User: The target is a site-specific integrase from Pseudomonadota, possibly one domain of it, and the binder is a 70-residue minibinder. What kind of surface is the binder facing?
Target sequence: MAVLLKNLPRFFAALAEEPNETIRDYILLSILTGARRSNLLAMKWEEISWERAEWRIHTTKNEDPQTVTLSEEAMVILERRRPSASSEYVFPGSGRTGHLVEPKKGWRRVLGDAEINNLRMHDLRRTLGSWQAKTGASLTIIGKSLNHKSLQATAIYARLDLDPVRESVEKATNAILTAAGLKQAD
Starting binder sequence: DELERYRGMLARRLLRGPQARETREEIREKRALFRAIRRARRGRGPEAREAYRRALDALERFEERLAARR

Predicted structure:
Amino acid sequence: MAVLLKNLPRFFAALAEEPNETIRDYILLSILTGARRSNLLAMKWEEISWERAEWRIHTTKNEDPQTVTLSEEAMVILERRRPSASSEYVFPGSGRTGHLVEPKKGWRRVLGDAEINNLRMHDLRRTLGSWQAKTGASLTIIGKSLNHKSLQATAIYARLDLDPVRESVEKATNAILTAAGLKQAD
Amino acid sequence: DELERYRGMLARRLLRGPQARETREEIREKRALFRAIRRARRGRGPEAREAYRRALDALERFEERLAARR
């Protein structure tokens, strides 16, 4: 289901205001990657290919490995967080898991600042796919971006086959940021 | 033109973070500035435009103070 983002400028302004840097960055990456909540909360630095701008998830609910394309903007966020990292997790937490857990209070704060009702954090991951569809991406490319059909073996074998997926992710990201008022339209 | 200044500051803060680590007092100040911007953007007419410009200038000075303290 597509995420309803009729208030993108207000949402992104509220996100920029968010005082908890880890929550802000987590929410932004949820939108930029379309990754499942549990995977993103537990994202590890060792899972990132800086050279390829990719995030490799070793285990999923369906046990297939996933490769998530990281847009230029996603990479900027990760590069900013890396130098001060003191944990194996991109989003550290103080609990038993060692990583960020459901940031209910932070989410309520962002929604309050944005004056938005009826938006669930779970809905954020659908944003990327929704905008890829708006920009003309095929269902196959969207599925690869969201890893609905794992092509891990094919991706390893023909890494250039991920160029259409990367192009689609970056095009959708630019459209999201433009609609949010954070980029100039081309 | 003021919209482009605002967009630039938002994009920088979202992608690169604040210019320096913010104290609790600075976070409170920042949130008040963002609230002022939101109020001004809802208004119409010359008074609202002036309030928006003033709030944006204040936010810009806030960012400059953070950068200088770093």
């Amino acid at each position: 289901m597509a995420v309803l983002l009729k208030n993108l400028p207000r949402f992104f302004a509220a996100l920029a205001e968010e005082p908890n840097e880890t929550i802000r960055d987590y929410i932004l990456l949820s939108i930029l990657t379309g990754a499942r909540r549990s995977n993103l909360l537990a994202m590890k630095w060792e899972e990132i290919s800086w050279e390829r701008a990719e995030w490799r998830i070793h285990t999923t609910k369906n046990e297939d490995p996933q490769t998530v394309t990281l847009s230029e903007e996603a990479m900027v966020i990760l590069e900013r967080r890396r130098p001060s990292a003191s944990s194996e997790y991109v989003f550290p937490g103080s609990g038993r898991t060692g990583h960020l857990v459901e940031p209910k209070k932070g989410w309520r704060r962002v929604l309050g600042d944005a004056e938005i009702n009826n938006l669930r954090m779970h809905d954020l991951r659908r944003t990327l796919g929704s905008w890829q569809a708006k920009t003309g991406a095929s269902l196959t490319i969207i599925g690869k971006s969201l890893n609905h059909k794992s092509l891990q073996a094919t991706a390893i074998y023909a890494r250039l086959d991920l160029d259409p997926v990367r192009e689609s992710v970056e095009k959708a990201t630019n459209a999201i940021l433009t609609a949010a008022g954070l980029k100039q339209a081309d | 033109d003021e919209l482009e200044r605002y967009r630039g500051m938002l994009a920088r803060r979202l992608l690169r973070g604040p210019q320096a680590r913010e104290t609790r007092e600075e976070i409170r100040e920042k949130r008040a500035l963002f609230r002022a911007i939101r109020r001004a953007r809802r208004g119409r007419g010359p008074e609202a435009r002036e309030a928006y410009r003033r709030a944006l200038d204040a936010l810009e000075r806030f960012e400059e103070r953070l950068a200088a303290r770093r």

Expert: Site-specific integrases cut and rejoin DNA at particular sequences. The site here has two characters. One part is greasy: the target's F12, A13, L15, A16, L28 and L182. Beside it lies an acidic part, with the target's E17, E21, D113 and E115. The starting binder answers both. On its helix 1, L10 and L14 pack into the greasy part, while on helix 2, R31, R38 and R42 form salt bridges with the acids. F34, also on helix 2, packs on the target's E17.

These structures are models and every effect on binding is calculated, not measured, so whether any of these designs really binds is unknown.

User: Take the starting binder as the working design. What does L10I/R16G/L33A/A51E do to binding? L10 is on helix 1 against the target's A13 and L182, R16 is in the loop after it, and L33 and A51 touch nothing steadily.

Expert: It is predicted to strengthen binding, so all four changes enter the working design. I10 still packs on the target's A13 and L182 and now reaches A16 as well. G16 keeps the backbone hydrogen bond to the target's R80 that R16 made, so that contact never needed the arginine side chain. A33 and E51 remain clear of the target. Elsewhere, the binder's R13 gains hydrogen bonds, while E4 and R7 lose theirs. The better greasy fit at I10 may contribute, but four changes came together and none can be given the credit.

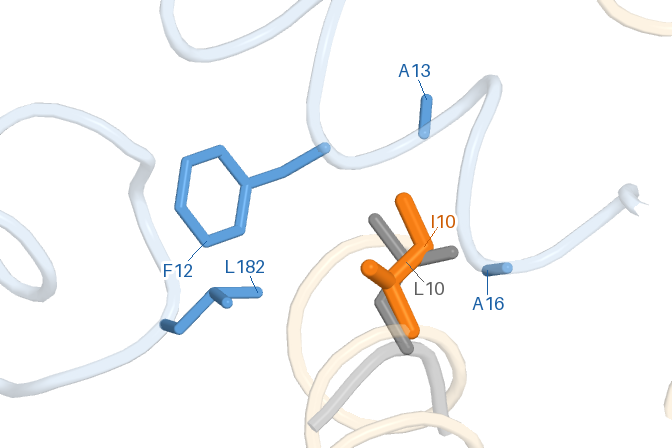
Close-up of L10I, with the old side chain in gray, the new one in orange and the target's F12, A13, A16 and L182 in blue. These views use one predicted model apiece and draw its polar contacts as dashes; only those that persist from model to model count as bonds in the text.

User: Categorise I27V: affinity-enhancing, affinity-reducing, or affinity-neutral. I27 sits on helix 2 and packs on the target's P19.

Expert: Affinity-neutral, by prediction. V27 packs on the same proline. Valine is slightly smaller than isoleucine but just as greasy, which is probably why so little changes. The working design keeps I27.

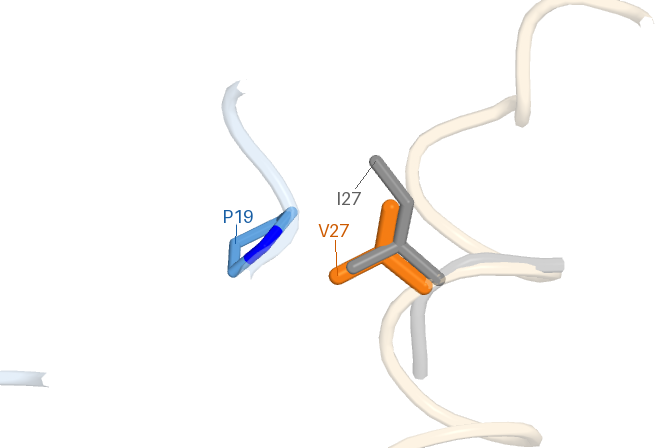
Close-up of I27V beside the target's P19.

User: Which direction does binding move with I10Q/K30E/F34M/R42A? In the working design, I10 packs on the target's A13, A16 and L182. On helix 2, K30 hydrogen-bonds to the backbone of the target's E17, F34 packs on A16 and E17, and R42 has its salt bridge with E115.

Expert: Sharply downward, according to the predictions, and the set is dropped. The model no longer settles on a dependable way of docking, so there are no new contacts to read. The changes put a polar side chain in a greasy spot, an acid near the target's acidic E17, and a neutral alanine where R42 paired with E115. Any of these could plausibly hurt, but the group can't say which one does.

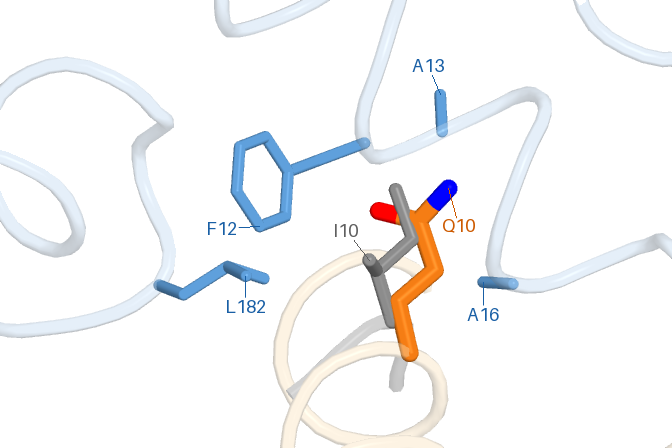
Close-up of I10Q, with the target's F12, A13, A16 and L182.

User: Predict the direction in which M9V shifts affinity for the target. M9 is on helix 1, next to I10, but has no steady contact of its own.

Expert: Upward; affinity likely rises, and V9 joins the working design. The contacts don't explain it, because V9 doesn't touch the target either. An effect within the binder itself is possible, but nothing here shows one.

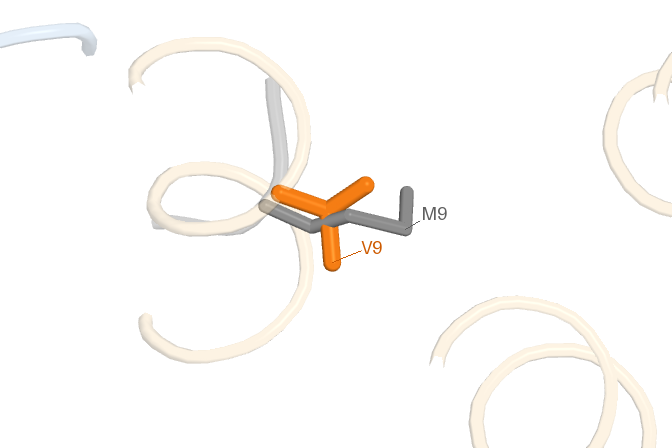
Close-up of M9V, with no target residue near enough to be drawn.

User: so if I introduce E2L, does binding go down? E2 is near the start of helix 1 and makes no steady contact with the target.

Expert: No, it is predicted to go up, and L2 is carried forward. L2 makes no steady contact either. The one new contact is far along the chain, where the binder's R31 now packs on the target's R109. Those are two positive residues, so that is hardly a clear reason for a gain. This one, too, is left unexplained.

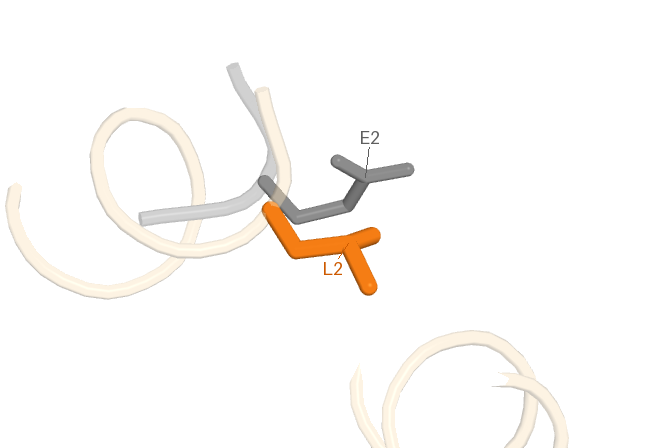
Close-up of E2L, with no target residue near enough to be drawn.

User: real talk, is R31Q bad news for binding? R31 is on helix 2, with salt bridges to the target's E17 and D113, though it also sits close to the positively charged R109.

Expert: Yes, binding suffers badly in the predictions, and the working design keeps R31. Q31 still packs on the target's E17, but both salt bridges are gone. Glutamine is polar yet carries no charge, so it can't replace them. Losing that attraction probably costs more than is gained by easing the repulsion from R109.

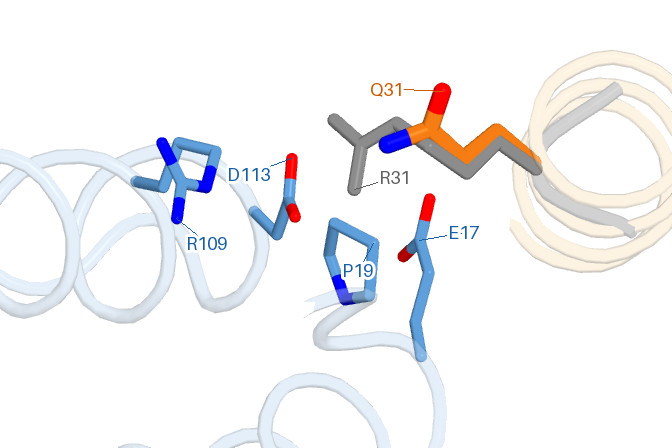
Close-up of R31Q, with the target's E17, P19, R109 and D113.

User: What does K30R do to binding? K30 is one position before R31, packing on the target's E17 and hydrogen-bonding to its backbone.

Expert: It is expected to strengthen binding, and R30 becomes part of the working design. The charge stays positive, but the side chain now hydrogen-bonds to the backbone of three target residues in a row: A16, E17 and E18. Arginine's larger head group can make several hydrogen bonds at once, which likely suits this stretch. There is some rearrangement nearby, too: R31 moves off the target's R109 and onto P19, and L15 on helix 1 no longer packs on I77.

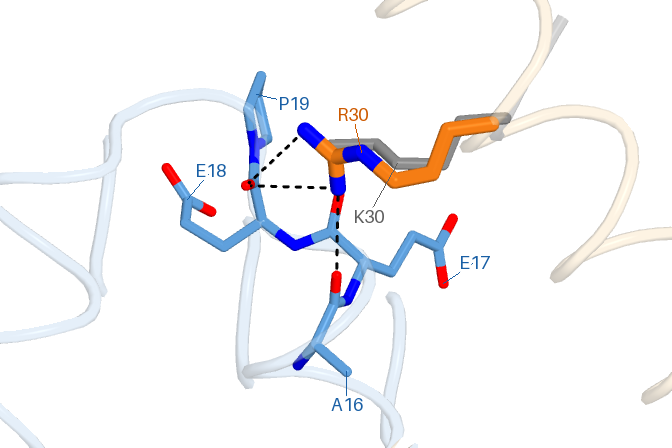
Close-up of K30R, with the target's A16, E17, E18 and P19.

User: Categorise R13P: affinity-enhancing, affinity-reducing, or affinity-neutral. R13 is on helix 1, packed on the target's A16 and close to the like-charged R24, with a backbone hydrogen bond to R80.

Expert: Affinity-reducing, and strongly so by prediction, which leaves R13 in place. The local contacts look surprisingly healthy: P13 still packs on A16, and its backbone bonds to both R24 and R80. The losses are elsewhere. The binder's A11 comes off the target's L182, R38 comes off D113, and R30 loses its hydrogen bond to E18. The change removes a positive charge and puts a proline, which tends to disrupt helices, inside helix 1. Either could contribute.

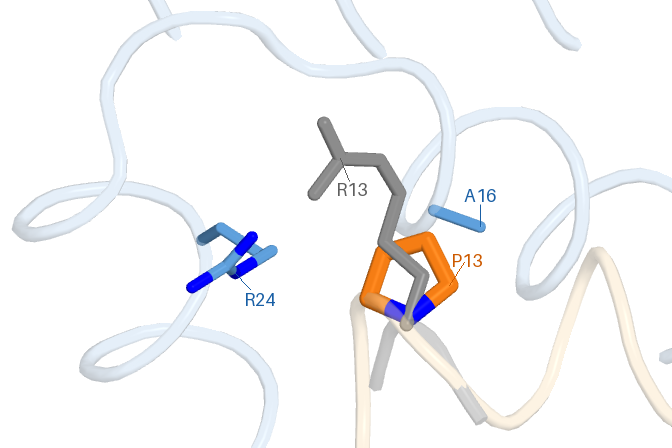
Close-up of R13P, with the target's A16 and R24.

User: Which direction does binding move with I10V/R13M/F34R/I37V? The first two are on helix 1 and the others on helix 2. I37 is the only one of the four without a steady contact.

Expert: Steeply downward, the predictions say, so none of the four is kept. V10 holds on to the target's A13 and L182 but loses A16. M13 keeps R13's packing and its backbone bond to R80. R34 is left with only a faint touch on A16, where F34 had packed on both A16 and E17. V37 still contacts nothing. R30 also loses its hydrogen bonds to A16 and E17. Swapping a greasy ring for a charged chain at 34 may be part of the trouble, but the changes can't be separated.

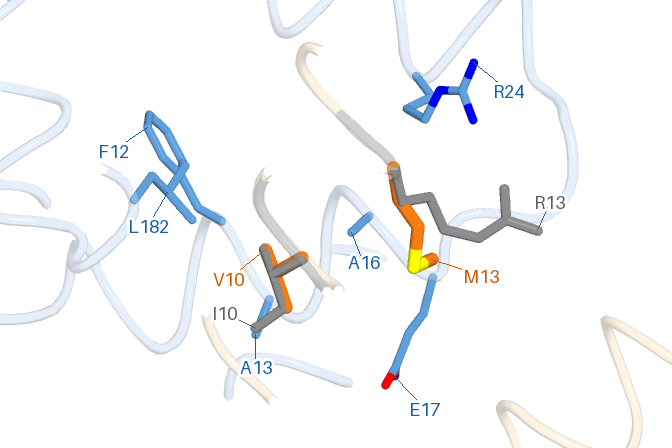
Close-up of I10V and R13M, with the target's F12, A13, A16, E17, R24 and L182.

User: Predict the direction in which R7H/I10W/R13Y/Q19K shifts affinity for the target. R7 packs on the target's G181, I10 and R13 are in their usual places on helix 1, and Q19, in the loop, only grazes R24.

Expert: Downward; affinity likely drops a long way, and the working design stays as it was. No trustworthy docked arrangement comes out, so the new side chains can't be assigned contacts. Tryptophan is greasy like isoleucine but far bulkier, so it may not fit the space I10 fills. The other three changes could matter just as much.

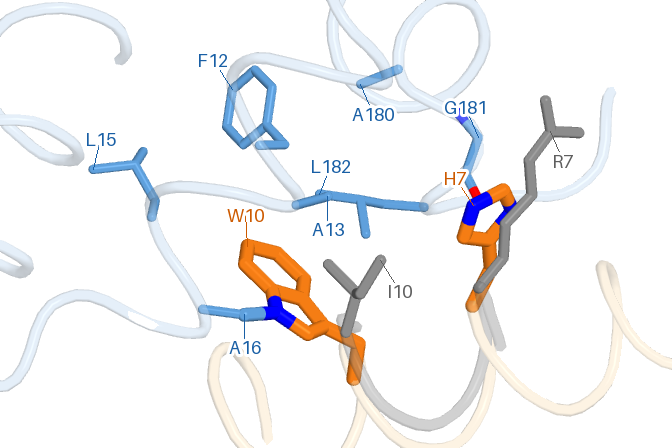
Close-up of R7H and I10W, with the target's F12, A13, L15, A16, A180, G181 and L182.

User: so if I introduce F34G, does binding go down? That removes the aromatic side chain which packs on the target's A16 and E17 from helix 2.

Expert: Yes, it is predicted to drop heavily, so F34 stays. The model loses its confident placement of the binder. This is a single change, so the loss belongs to position 34 itself. Glycine has no side chain to fill the space of the ring, and it also tends to loosen helices. Either effect, or both, could be responsible.

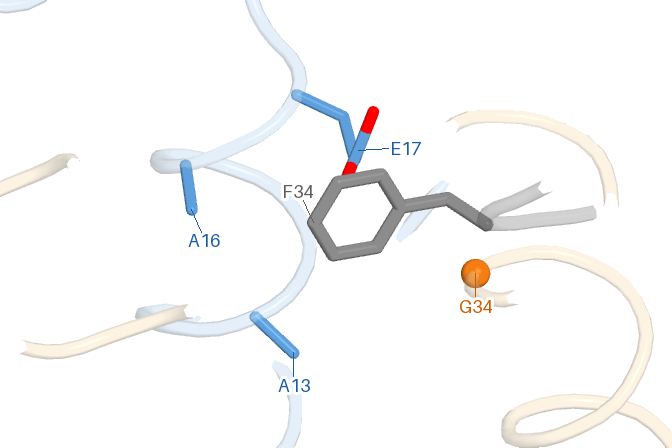
Close-up of F34G, with the target's A13, A16 and E17.

User: real talk, is R30F bad news for binding? R30 is the arginine that hydrogen-bonds to the backbone of the target's A16, E17 and E18.

Expert: Yes, binding suffers severely in the predictions, and R30 is retained. With F30, the docked position can no longer be modelled with confidence. Phenylalanine is large but greasy and uncharged, and its side chain can't make the hydrogen bonds that R30 made. That is the likely reason, and it suggests that bulk alone isn't enough here.

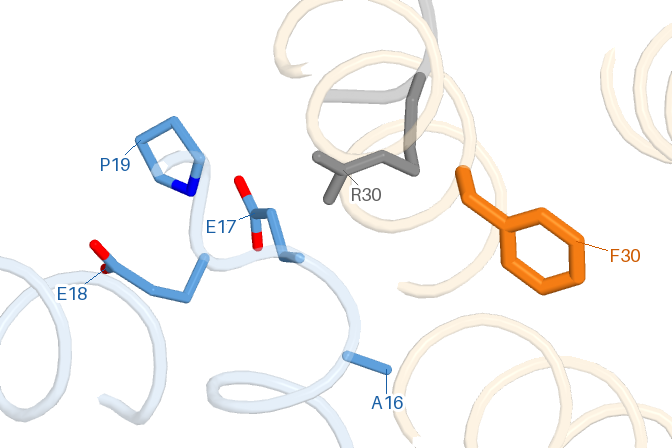
Close-up of R30F laid onto the earlier design's pose, with the target's A16, E17, E18 and P19.

User: What does R13M do to binding? This time it is the only change, at the helix 1 position that packs on the target's A16 near R24.

Expert: It is predicted to weaken binding greatly, and R13 remains. No reliable pose is left to compare. The result is a little puzzling, because R13 sits near a like charge and shows no salt bridge in the working design. Still, methionine and proline both remove the positive charge and both fare badly, so the charge may matter in a way the listed contacts don't capture.

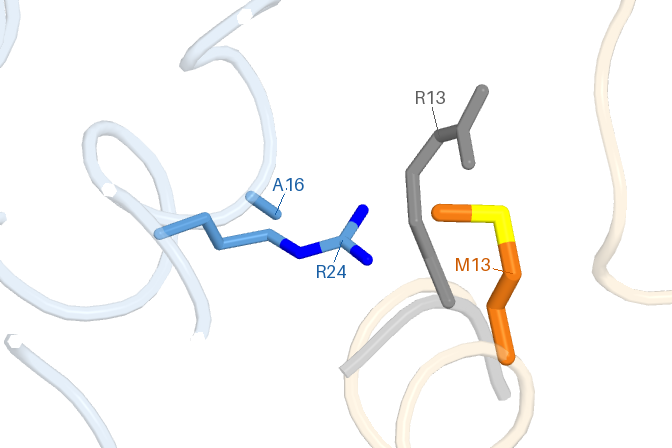
Close-up of R13M, with the target's A16 and R24.

User: Categorise L14I: affinity-enhancing, affinity-reducing, or affinity-neutral. L14 is the helix 1 residue deepest in the greasy part, packing on the target's F12, L15, A16, R24 and L28.

Expert: Affinity-neutral, as far as the predictions can tell. I14 keeps the packing on F12, L15, A16 and L28, trades R24 for L182, and preserves the backbone hydrogen bond to R80. Leucine and isoleucine are the same size and equally greasy, which probably explains the tie. L14 stays in the working design.

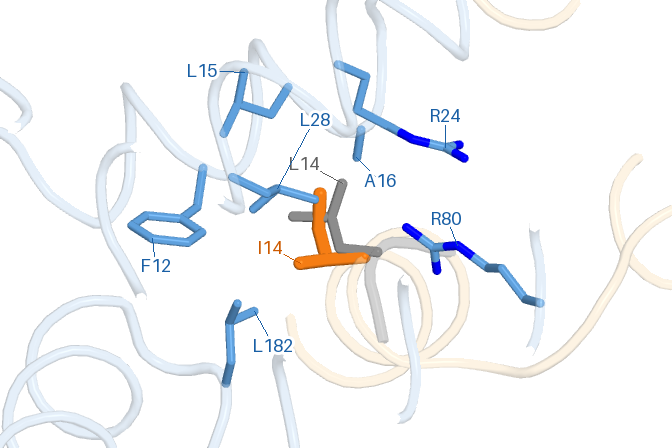
Close-up of L14I, with the target's F12, L15, A16, R24, L28, R80 and L182.

User: Which direction does binding move with R7K? R7 is on helix 1, packing on the target's G181.

Expert: Nowhere; it is expected to stay flat, and the working design keeps R7. K7 packs on the same glycine, and the binder's E4 regains a hydrogen bond to the target's Q184. Both side chains are long and positively charged, so it makes sense that one can stand in for the other.

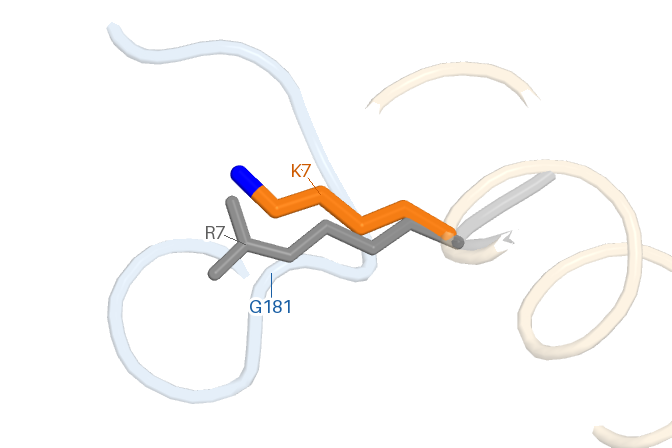
Close-up of R7K beside the target's G181.

User: Predict the direction in which E4D/I10A/E22P/R31I shifts affinity for the target. E4 only brushes Q184, E22 is a loop residue near the target's like-charged E21, and I10 and R31 have the contacts we've discussed.

Expert: Downward; affinity likely falls by a large margin, and the set is rejected. D4 and P22 have no steady contact. A10 is reduced to a light touch on A16 and L182. I31 still packs on P19 but has neither of R31's salt bridges, and R30 loses its hydrogen bonds to A16 and E17. The missing charge at 31 is a reasonable suspect, since R31Q also removes it and does badly alone. The shares of the other three can't be told apart.

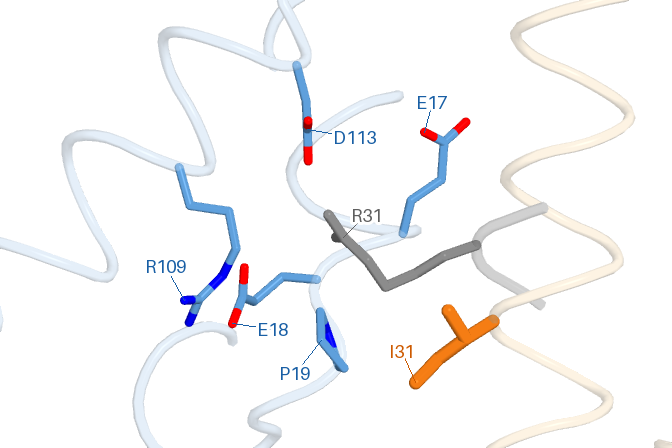
Close-up of R31I, with the target's E17, E18, P19, R109 and D113.

User: so if I introduce I10D, does binding go down? I10 packs on the target's A13, A16 and L182.

Expert: Yes, a large drop is predicted, and I10 stays. The model finds no docked position it can stand behind. Here position 10 is tested alone, and the likely reason is simple: aspartate is small and charged, and it is being asked to sit against greasy side chains.

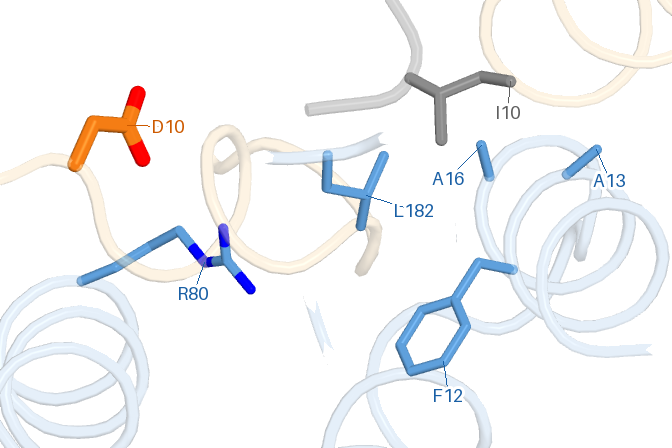
Close-up of I10D laid onto the earlier design's pose, with the target's F12, A13, A16, R80 and L182.

User: real talk, is E22N bad news for binding? E22 sits in the loop close to the target's E21, two negative charges side by side.

Expert: Yes, binding suffers heavily in the predictions, even though the change removes a like-charge clash, so E22 is kept. N22 barely meets E21. The binder's R13 gains a salt bridge with that same glutamate, and Q19 packs on the target's R80. Against that, R30 loses all three of its hydrogen bonds, to A16, E17 and E18. That loss may account for the drop, but why a loop change should cause it isn't clear from the contacts.

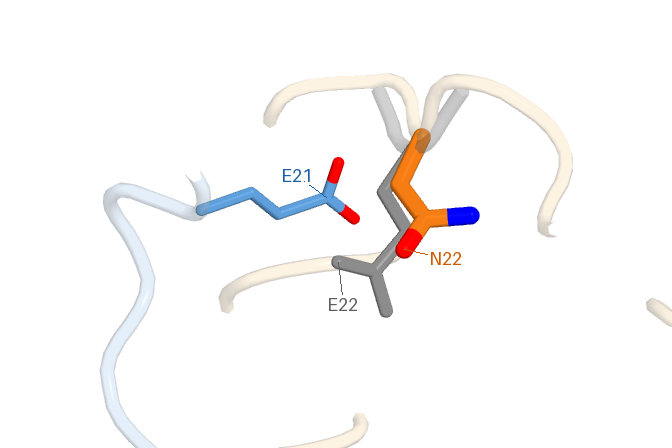
Close-up of E22N beside the target's E21.

User: So which design comes out on top overall?

Expert: The working design as it stood after K30R. It carries L10I/R16G/L33A/A51E, M9V, E2L and K30R, and it is predicted to bind far better than the starting binder.
Final binder sequence: DLLERYRGVIARRLLGGPQARETREEIRERRAAFRAIRRARRGRGPEAREEYRRALDALERFEERLAARR

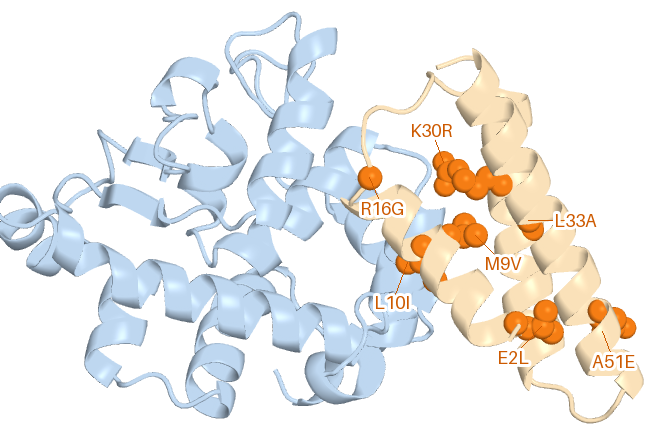
The whole final complex, with the target in pale blue, the binder in pale orange and the side chains that differ from the start as orange spheres.

User: What does this target want from a binder, then?

Expert: The predictions favor a greasy face on helix 1 and a positively charged one on helix 2, with an aromatic ring between the charges.

On helix 1, position 10 wants a mid-sized greasy side chain against the target's A13, A16 and L182. Isoleucine serves well. Aspartate fails alone, while glutamine, valine, tryptophan and alanine appear only in failed groups, so the case against them is weaker. Position 14 accepts leucine or isoleucine, and position 7 accepts arginine or lysine. Position 13 should stay arginine: methionine and proline each fail alone, though the contacts only partly say why.

On helix 2, position 30 favors arginine, which hydrogen-bonds to the backbone of A16, E17 and E18. Lysine is predicted to be weaker, and phenylalanine fails. Position 31 needs a positive charge for the target's E17 and D113, and neutral glutamine loses it. Position 34 favors phenylalanine; glycine fails alone, while methionine and arginine were seen only in failed groups. Position 27 takes isoleucine or valine against P19. R38 and R42 also pair with target acids, E17 and E115, and seem worth keeping, but neither was tested alone.

Avoid charge in the greasy part, and avoid giving up positive charge beside the acids. Be careful with the loop as well: E22 looks unfavorable on paper, yet replacing it with asparagine is predicted to be costly. And don't ignore residues that never touch the target. M9V and E2L are both predicted to help, for reasons the contacts don't reveal.